Editing a nanobody against a bacterial DUF309 domain-containing protein

The target, a bacterial DUF309 domain-containing protein: MLPDPWVERAWEIHRQLECLPVGTILKATVWLEERHRKAPHWKTAVAIALHYLVLAIREEGQAHADMIEEYLFRAVRWREAAILRLNEICPPTVRQGSGISCGH

The starting nanobody, numbered sequentially along its chain: QVQLQESGGGLVQTGGSLRLSCKASGRISSFYAMAWSRQAPGKQREFVASIIIAFSFPYYSGSVKGRFTVSRDNAKETVYLQMNDLKPEDSAVYYCAAPKLTGTPRPPGEFDYWGRGTQVTVSS

This is the structural model for those sequences.
């Protein structure tokens, strides 16, 4: 059972990408990190965190505990980065009080 | 200082079940993970299972996957290890561990906080 919304989303992505090798997913993750470094954005950080969660899901099936821990740690850090960057451009009081989503 | 206290160990027959508890003196949300390790006499301590707190994401060593389940209860500041289909080779002292939230990732065997351990003995 996966109660966490980020993990539920990662399982959906994992199923969509199931035909791809792990190495392809890793290359895409690295590419997203480069894009974020050049143009930081909360949506890119979300995508990176989700890709690391997908990598962890793929490795859990192989019981590679050291790789799983590394990917999950990175997922946690990128989730923190996504939240931080989102709050910089759309503070929680604006999101909740207005009922209108902030711009991109 | 965070203190970790294991409980729930004991003697059980092969095929039996036990549930271990690890209660933290502080909030478990202050850790990125909590882990279970075990050490049998004359052997090195080995990783059993872990849960990433922020995601409630569990993972296991190959030797216990499918038989053991790690979970947490935030209201009780407790992490559990449900052990099913126990075998004599599961006999060991079981420890829970957690890292400080600050710092770089490291293997669970190098975590900062450790409990005193609880003995699990599986008889033939």
């Amino acid at each position: 059972m996966l109660p966490d919304p980020w993990v539920e989303r990662a399982w959906e992505i994992h199923r969509q990408l199931e035909c791809l090798p792990v190495g392809t997913i890793l290359k895409a993750t690295v590419w997203l990190e480069e894009r974020h470094r050049k143009a930081p954005h909360w949506k890119t950080a979300v995508a990176i965190a989700l890709h690391y969660l997908v990598l962890a899901i793929r490795e859990e099936g192989q019981a590679h505990a050291d790789m799983i821990e590394e990917y999950l740690f990175r997922a946690v850090r990128w989730r923190e980065a996504a939240i931080l960057r989102l709050n910089e451009i759309c503070p929680p009081t604006v999101r909740q009080g207005s009922g209108i989503s902030c711009g991109h | 200082q965070v203190q970790l206290q294991e409980s729930g160990g004991g003697l059980v027959q092969t095929g039996g079940s036990l549930r271990l508890s690890c209660k933290a003196s502080g909030r478990i949300s202050s850790f990125y993970a909590m882990a279970w390790s075990r050490q049998a006499p004359g052997k090195q301590r080995e990783f059993v299972a872990s849960i990433i707190i922020a995601f409630s994401f569990p993972y296991y060593s190959g030797s216990v996957k499918g038989r053991f389940t790690v979970s947490r209860d935030n209201a009780k500041e407790t992490v559990y290890l449900q052990m099913n289909d126990l075998k004599p080779e599961d006999s060991a002292v079981y420890y829970c561990a957690a890292p400080k939230l600050t710092g770089t990732p490291r293997p669970p065997g190098e975590f900062d906080y450790w409990g005193r351990g609880t003995q699990v003995t599986v008889s033939s």

Every structure and outcome here is a computed prediction of the interface, and none is a laboratory measurement.

Trial 1 makes F55G in the binder's CDR2, where Phe55 sits among target Trp6, Val7, Leu53, Ala75, Val76 and Arg79. Against the starting design, which serves as the baseline, the edit is predicted to weaken binding and is dropped. The variant cannot be placed reliably on the target. Glycine has no side chain, so it probably leaves this largely hydrophobic pocket empty.

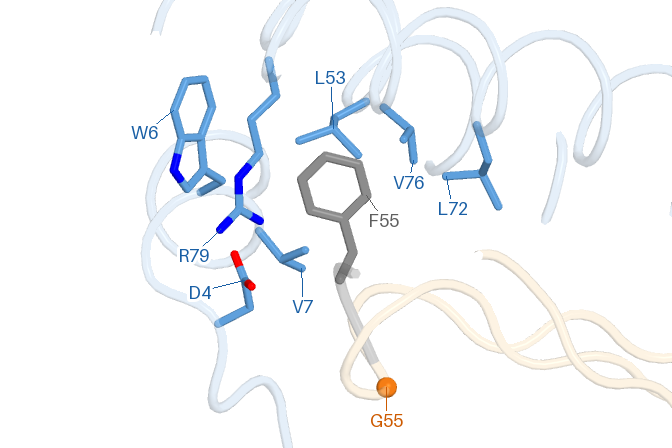
F55G laid onto the baseline pose, with the old side chain in gray, the new residue in orange and target residues, including Trp6, Leu53 and Val76, in blue. Each close-up shows one of several predicted models, with close polar atoms joined by dashes; the description keeps to bonds found in a majority of the models.

Trial 2 tries T104V in CDR3, where Thr104 only grazes target Phe73. This is predicted to weaken binding, and threonine stays. No dependable complex emerges. Valine has nearly the same shape but lacks the hydroxyl, which may matter to the loop or its hydration; so slight a contact does not explain the result.

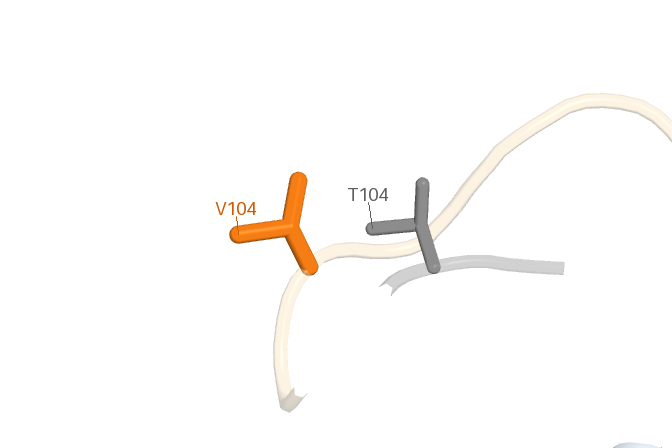
T104V, with no target residue near enough to be drawn.

In trial 3, I52Y replaces a CDR2 isoleucine that rests against target Leu72. The swap is predicted to weaken binding and is set aside. The binder's position becomes uncertain, plausibly because tyrosine is too long for a space that suits a compact aliphatic side chain.

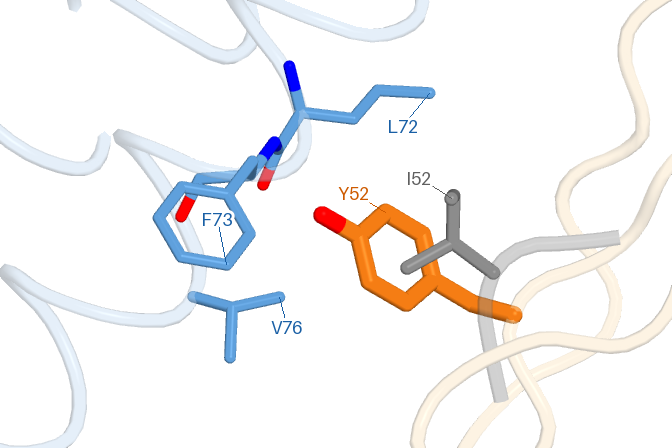
I52Y overlaid on the baseline pose, beside target Leu72, Phe73 and Val76.

Trial 4 combines Y59N in CDR2 with P105Y in CDR3. Tyr59 lies across target Ala65, Ile68, Glu69 and Leu72, while Pro105 leans on target Phe73. Together the edits are predicted to weaken binding, and neither is kept. There is no trustworthy pose to inspect. Asparagine would cover less of the target helix, and losing proline could loosen CDR3, but this trial cannot separate the two effects.

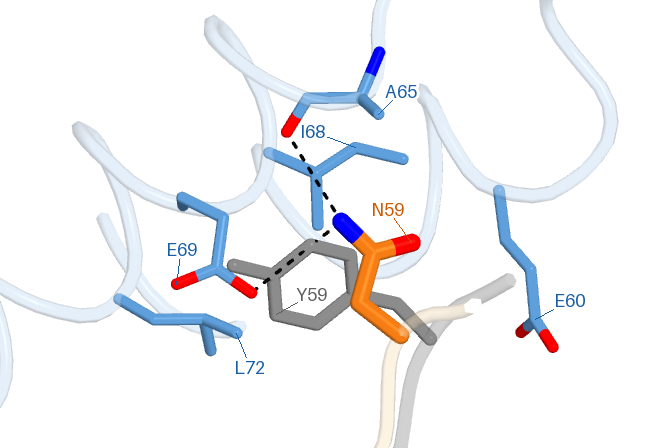
Y59N with target Glu60, Ala65, Ile68, Glu69 and Leu72.

Trial 5 makes F57L at a CDR2 position whose ring contacts target Val7, Ala56, Ile57 and Leu72. Leucine is predicted to weaken binding, so the baseline stands. The new contacts cannot be read with confidence. Hydrophobicity alone seems insufficient here, and the patch may need the reach and flat face of the ring.

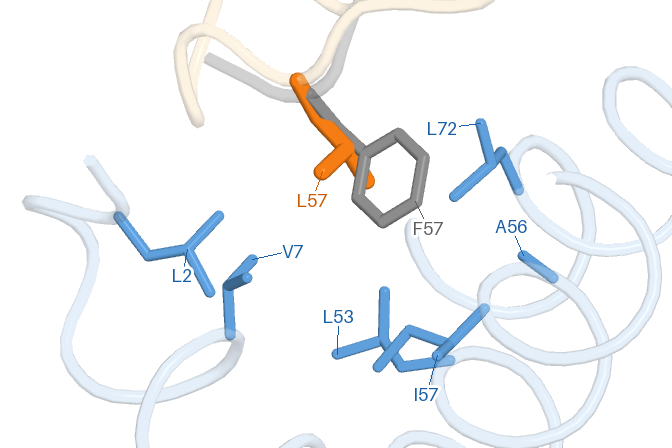
F57L laid onto the baseline pose, among target residues including Val7, Ala56, Ile57 and Leu72.

Trial 6 turns to S56T, at a CDR2 serine with no consistent target contact. The added methyl group is predicted to weaken binding and is not retained. The variant finds no convincing placement. Contacts offer no explanation, though a branched side chain might disturb the loop between binder Phe55 and Phe57.

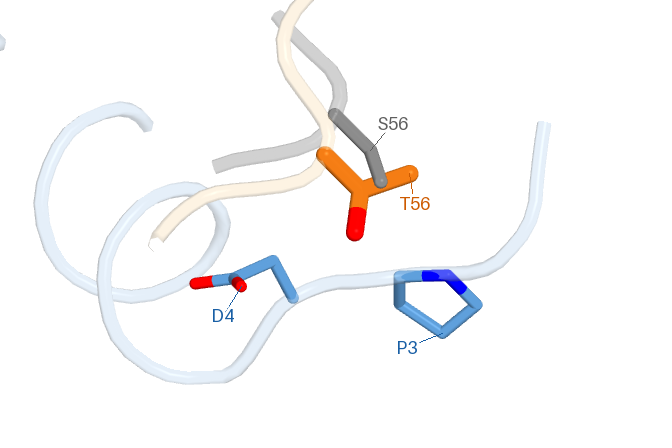
S56T near target Pro3 and Asp4.

In trial 7, P107G changes a CDR3 proline that just brushes target Glu69. Binding is predicted to weaken, and the proline remains. The docking is too uncertain to interpret. Exchanging the most constrained residue for the most flexible one probably makes the loop harder to hold in shape.

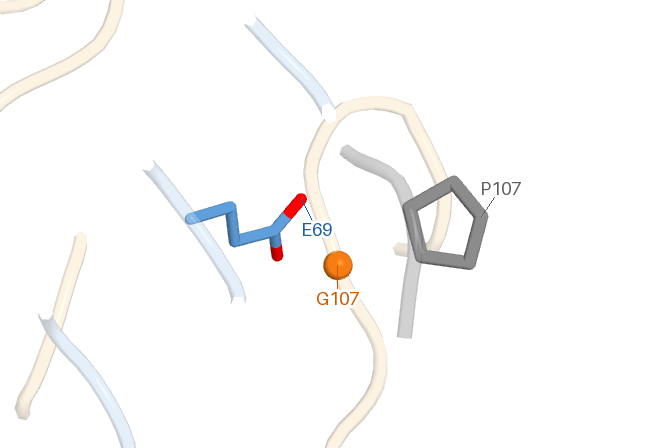
P107G superimposed on the baseline pose, next to target Glu69.

Trial 8 tests Y59K, at the CDR2 tyrosine that covers target Ala65, Ile68, Glu69 and Leu72. The edit is predicted to weaken binding and is discarded. No reliable arrangement of the two chains results. Although acidic target residues lie nearby, a positive charge apparently cannot replace the broad ring, a reading that also fits the asparagine variant.

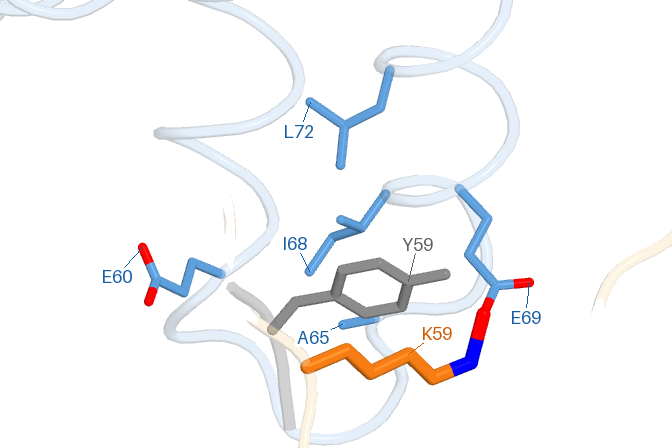
Y59K with target Glu60, Ala65, Ile68, Glu69 and Leu72.

Trial 9 pairs P108L and F111L in CDR3. Pro108 sits against target Glu69, which Phe111 touches only lightly. The pair is predicted to weaken binding, leaving the baseline as it is. Neither leucine can be assigned firm contacts. Either edit could alter how CDR3 folds against the nanobody, and their shares are unknown.

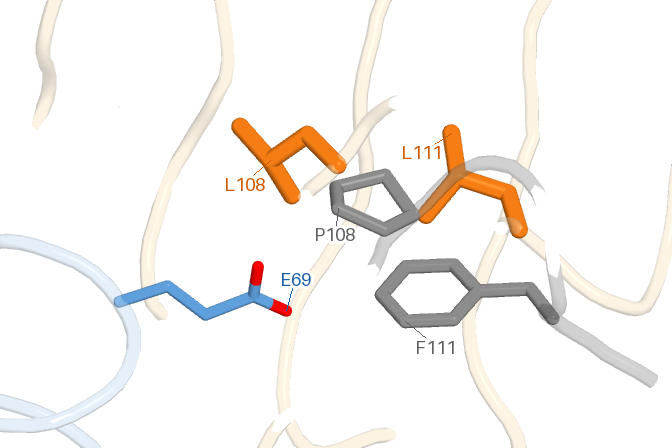
P108L and F111L beside target Glu69.

Trial 10 makes S56L, at the CDR2 serine that lacks a stable partner on the target. Leucine is predicted to weaken binding, and serine is retained. The bound geometry is unresolved. Since threonine and leucine fare alike, this part of the loop may prefer a small residue, though no contact demonstrates it.

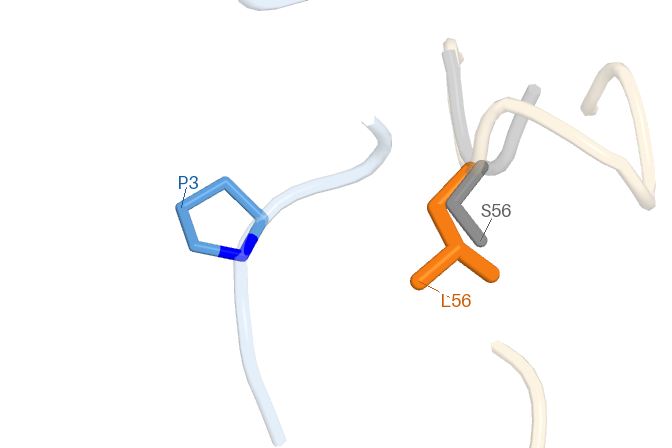
S56L near target Pro3.

Trial 11 brings together P58I in CDR2 and G103I in CDR3. Pro58 skims target Glu60, and Gly103 skims target Phe73. The combination is predicted to weaken binding and is dropped. It yields no credible pose. Both edits put a bulky, branched residue where the backbone may have special requirements, and either could be responsible.

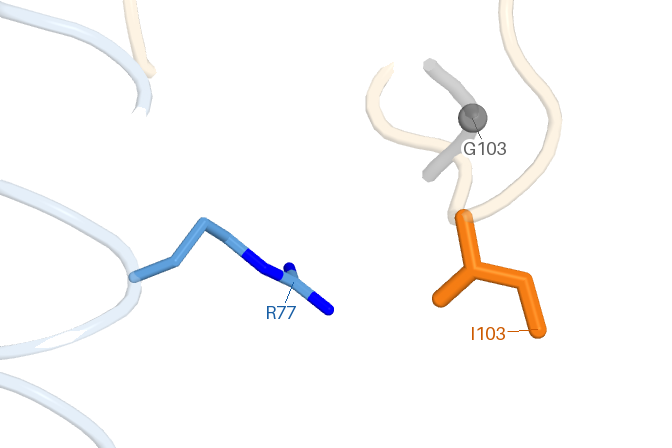
G103I laid onto the baseline pose, near target Arg77.

Trial 12 moves to CDR1 with Y32G, at a tyrosine that presses against target Phe73. Removing the side chain is predicted to weaken binding, so the edit goes no further. The binder has no well-defined position, and the loss of a contact between two aromatic rings is a likely cause.

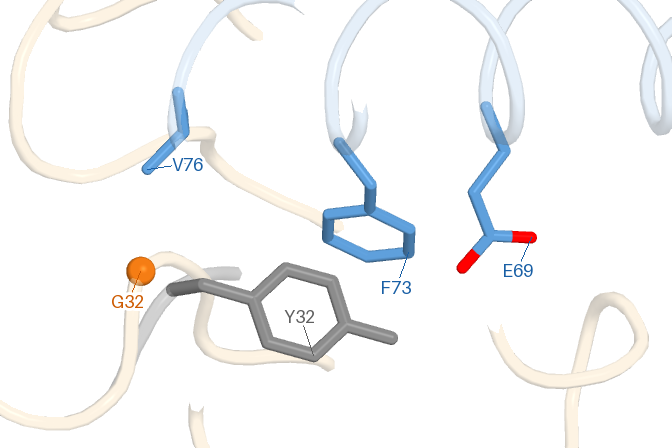
Y32G with target Glu69, Phe73 and Val76.

In trial 13, P105Q replaces the CDR3 proline resting on target Phe73. Glutamine is predicted to weaken binding and is not adopted. Its contacts remain uncertain. Proline both restrains the backbone and offers a compact ring to an aromatic face, and a flexible polar side chain probably does neither job.

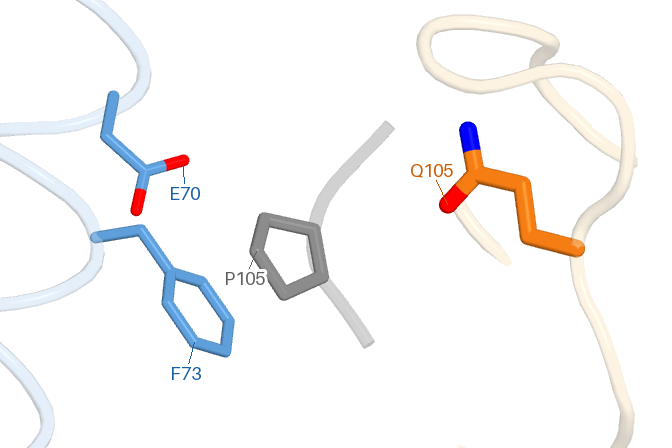
P105Q overlaid on the baseline pose, beside target Glu70 and Phe73.

Trial 14 tries Y32L, at the CDR1 tyrosine adjoining target Phe73. The change is predicted to weaken binding, and tyrosine stays. The complex cannot be modelled with assurance. Taken with the glycine result, this suggests that the position needs an aromatic ring, and that aliphatic bulk is no substitute.

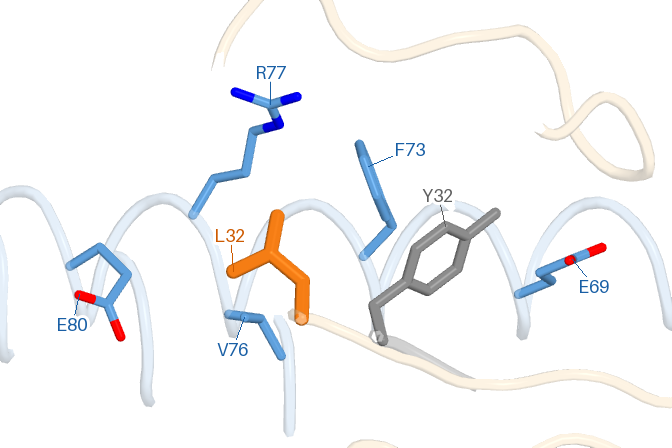
Y32L among target Glu69, Phe73, Val76, Arg77 and Glu80.

Trial 15 makes P99K near the start of CDR3, where Pro99 has no persistent contact with the target. The edit is predicted to strengthen binding, and this variant becomes the baseline. Lys99 forms a salt bridge with target Glu69. The backbone of binder Gly109 also gains a hydrogen bond to that glutamate, and framework Lys65 settles against target Glu60. The complementary charge probably helps, and releasing the proline may also let CDR3 adjust.

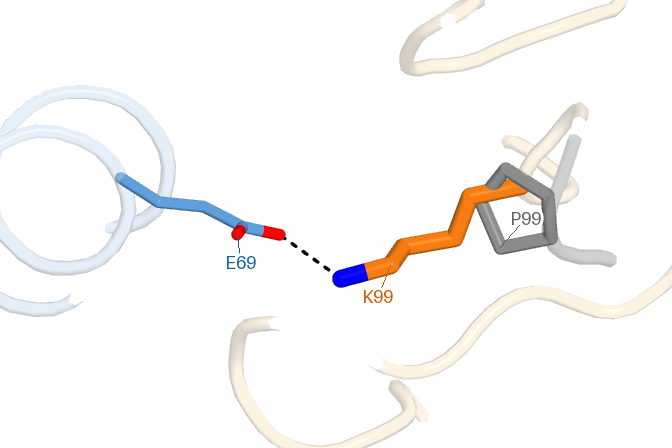
P99K beside target Glu69.

Trial 16 tests P58A, at the CDR2 proline in marginal contact with target Glu60. Alanine is predicted to strengthen binding and joins P99K in the baseline. Ala58 itself has no lasting target contact, but binder Tyr32 gains a hydrogen bond to the backbone of target Glu69. The effect therefore looks indirect, perhaps a small change in how the binder sits. The earlier isoleucine here was bulkier and came with a second edit, so it says little about the proline itself.

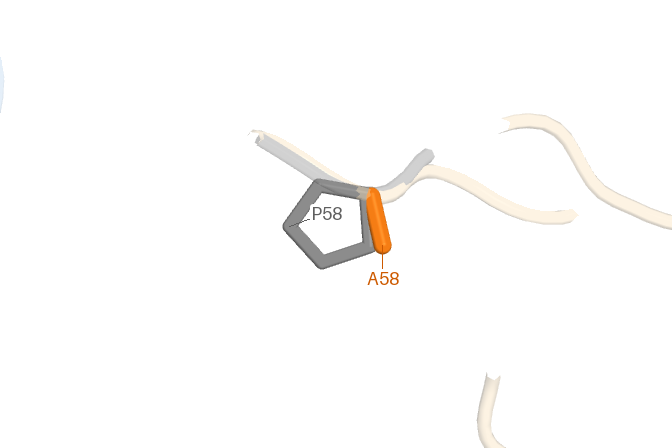
P58A, with no target residue close enough to be shown.

Trial 17 combines F55Y in CDR2 with G103P in CDR3. Phe55 occupies the pocket of target Trp6, Val7, Leu53, Ala75, Val76 and Arg79, and in this baseline the Gly103 backbone hydrogen-bonds to target Arg77. The pair is predicted to strengthen binding greatly, and both edits enter the baseline.

Tyr55 keeps the pocket contacts and adds a hydrogen bond to the backbone of target Ala75. Pro103 gives up the glycine's hydrogen bond and only grazes target Phe73 and Arg77. Elsewhere, binder Leu101 comes against target Phe73, and binder Tyr32 trades its bond to the backbone of target Glu69 for packing and a hydrogen bond with the side chain. Binder Lys99 loses its salt bridge, and binder Pro108 loses a contact with target Asp66. The hydroxyl may anchor the ring in its pocket, and proline may stiffen CDR3 usefully, but neither edit can be credited alone.

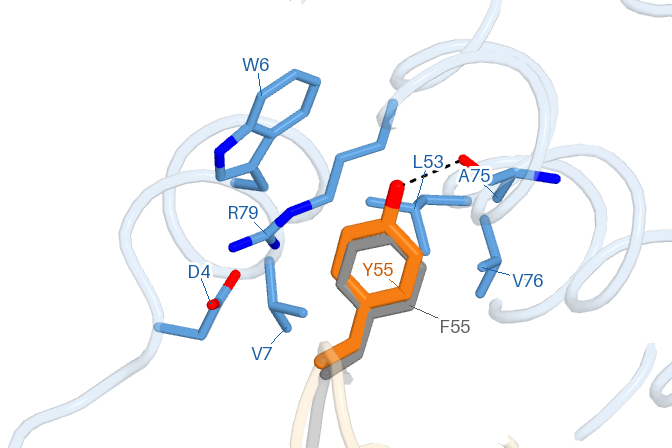
F55Y among target residues including Trp6, Val7, Leu53, Ala75, Val76 and Arg79.

Trial 18 makes P105L, at the CDR3 proline lying against target Phe73. This is predicted to weaken binding sharply, and the baseline holds. Leu105 still meets target Phe73 and also reaches target Glu70. However, binder Tyr32 loses its hydrogen bond and packing with target Glu69, and binder Lys65 loses its packing against target Glu60. As with glutamine, the likely cost is loop shape: a local contact is gained while others across the interface slip.

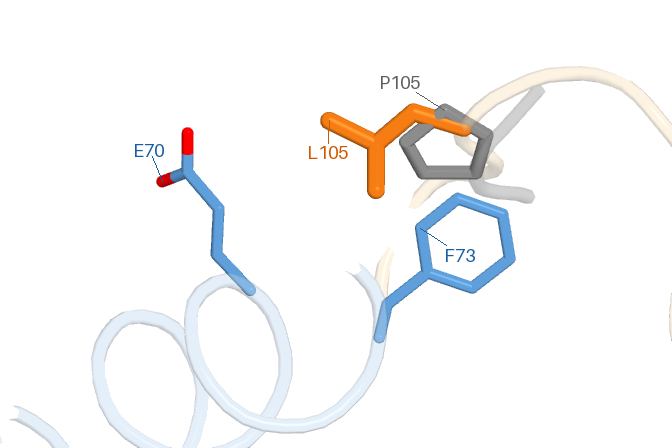
P105L beside target Glu70 and Phe73.

Trial 19 tries Y32F in CDR1. Tyr32 now lies against target Glu69, Phe73 and Val76, with hydrogen bonds to the Glu69 side chain and the Phe73 backbone. The edit is predicted to leave binding about the same, and the baseline keeps tyrosine. Phe32 loses both hydrogen bonds but preserves the packing and extends it to target Leu72. Binder Lys99 regains its salt bridge with target Glu69, and the backbones of binder Thr102 and Pro103 hydrogen-bond to target Arg77. The ring appears to be what matters, with the new contacts perhaps offsetting the lost ones.

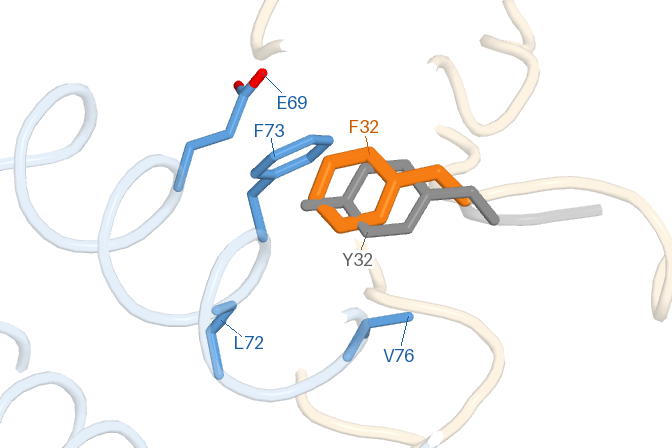
Y32F with target Glu69, Leu72, Phe73 and Val76.

The best design overall comes from trial 17 and carries F55Y, P58A, P99K and G103P. Its interface is modelled with confidence, and it is predicted to bind far more strongly than the starting design.

Its sequence: QVQLQESGGGLVQTGGSLRLSCKASGRISSFYAMAWSRQAPGKQREFVASIIIAYSFAYYSGSVKGRFTVSRDNAKETVYLQMNDLKPEDSAVYYCAAKKLTPTPRPPGEFDYWGRGTQVTVSS

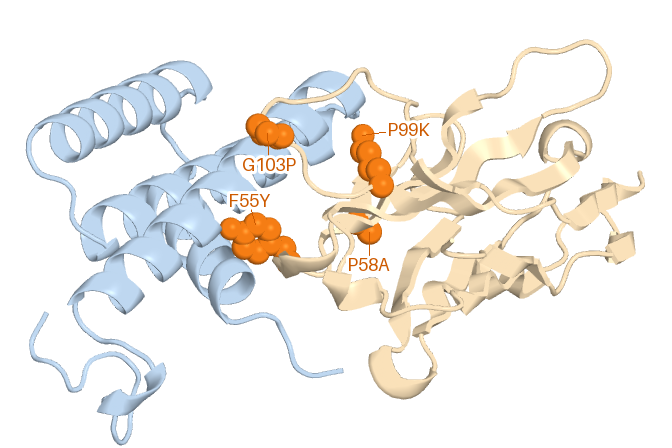
The whole final complex, with the target in pale blue, the binder in pale orange and the side chains that differ from the start as orange spheres.

The predictions favor a binder that lays aromatic side chains along this target's helices, chiefly from CDR2. Position 55 needs a ring in the pocket around target Trp6, Leu53 and Val76, and the best design uses tyrosine, which also bonds to the backbone of target Ala75. Binder Phe57 covers target Ala56, Ile57 and Leu72, binder Tyr59 runs along the target helix from Ala65 to Leu72, and the compact Ile52 fits beside that same leucine. In CDR1, either tyrosine or phenylalanine serves at position 32, against target Glu69, Phe73 and Val76.

Around this core, the favored design sets CDR3 Leu101 and Pro105 against target Phe73, framework Phe47 against target Ala65, and framework Lys65 in a salt bridge with target Glu60. Polar partners for target Glu69 recur in the better designs. Lysine is preferred to proline at binder position 99, although its salt bridge is absent from the final model. Alanine is preferred to proline at 58, while proline at 103 is supported only alongside Tyr55.

The predictions argue against replacing the binder's rings at 32, 55, 57 or 59 with non-aromatic residues, against enlarging Ile52 or Ser56, and against giving up Pro105 or trading Pro107 for glycine. Even residues that hardly meet the target, such as binder Ser56 and Thr104, deserve caution, probably because they help shape the loops that do.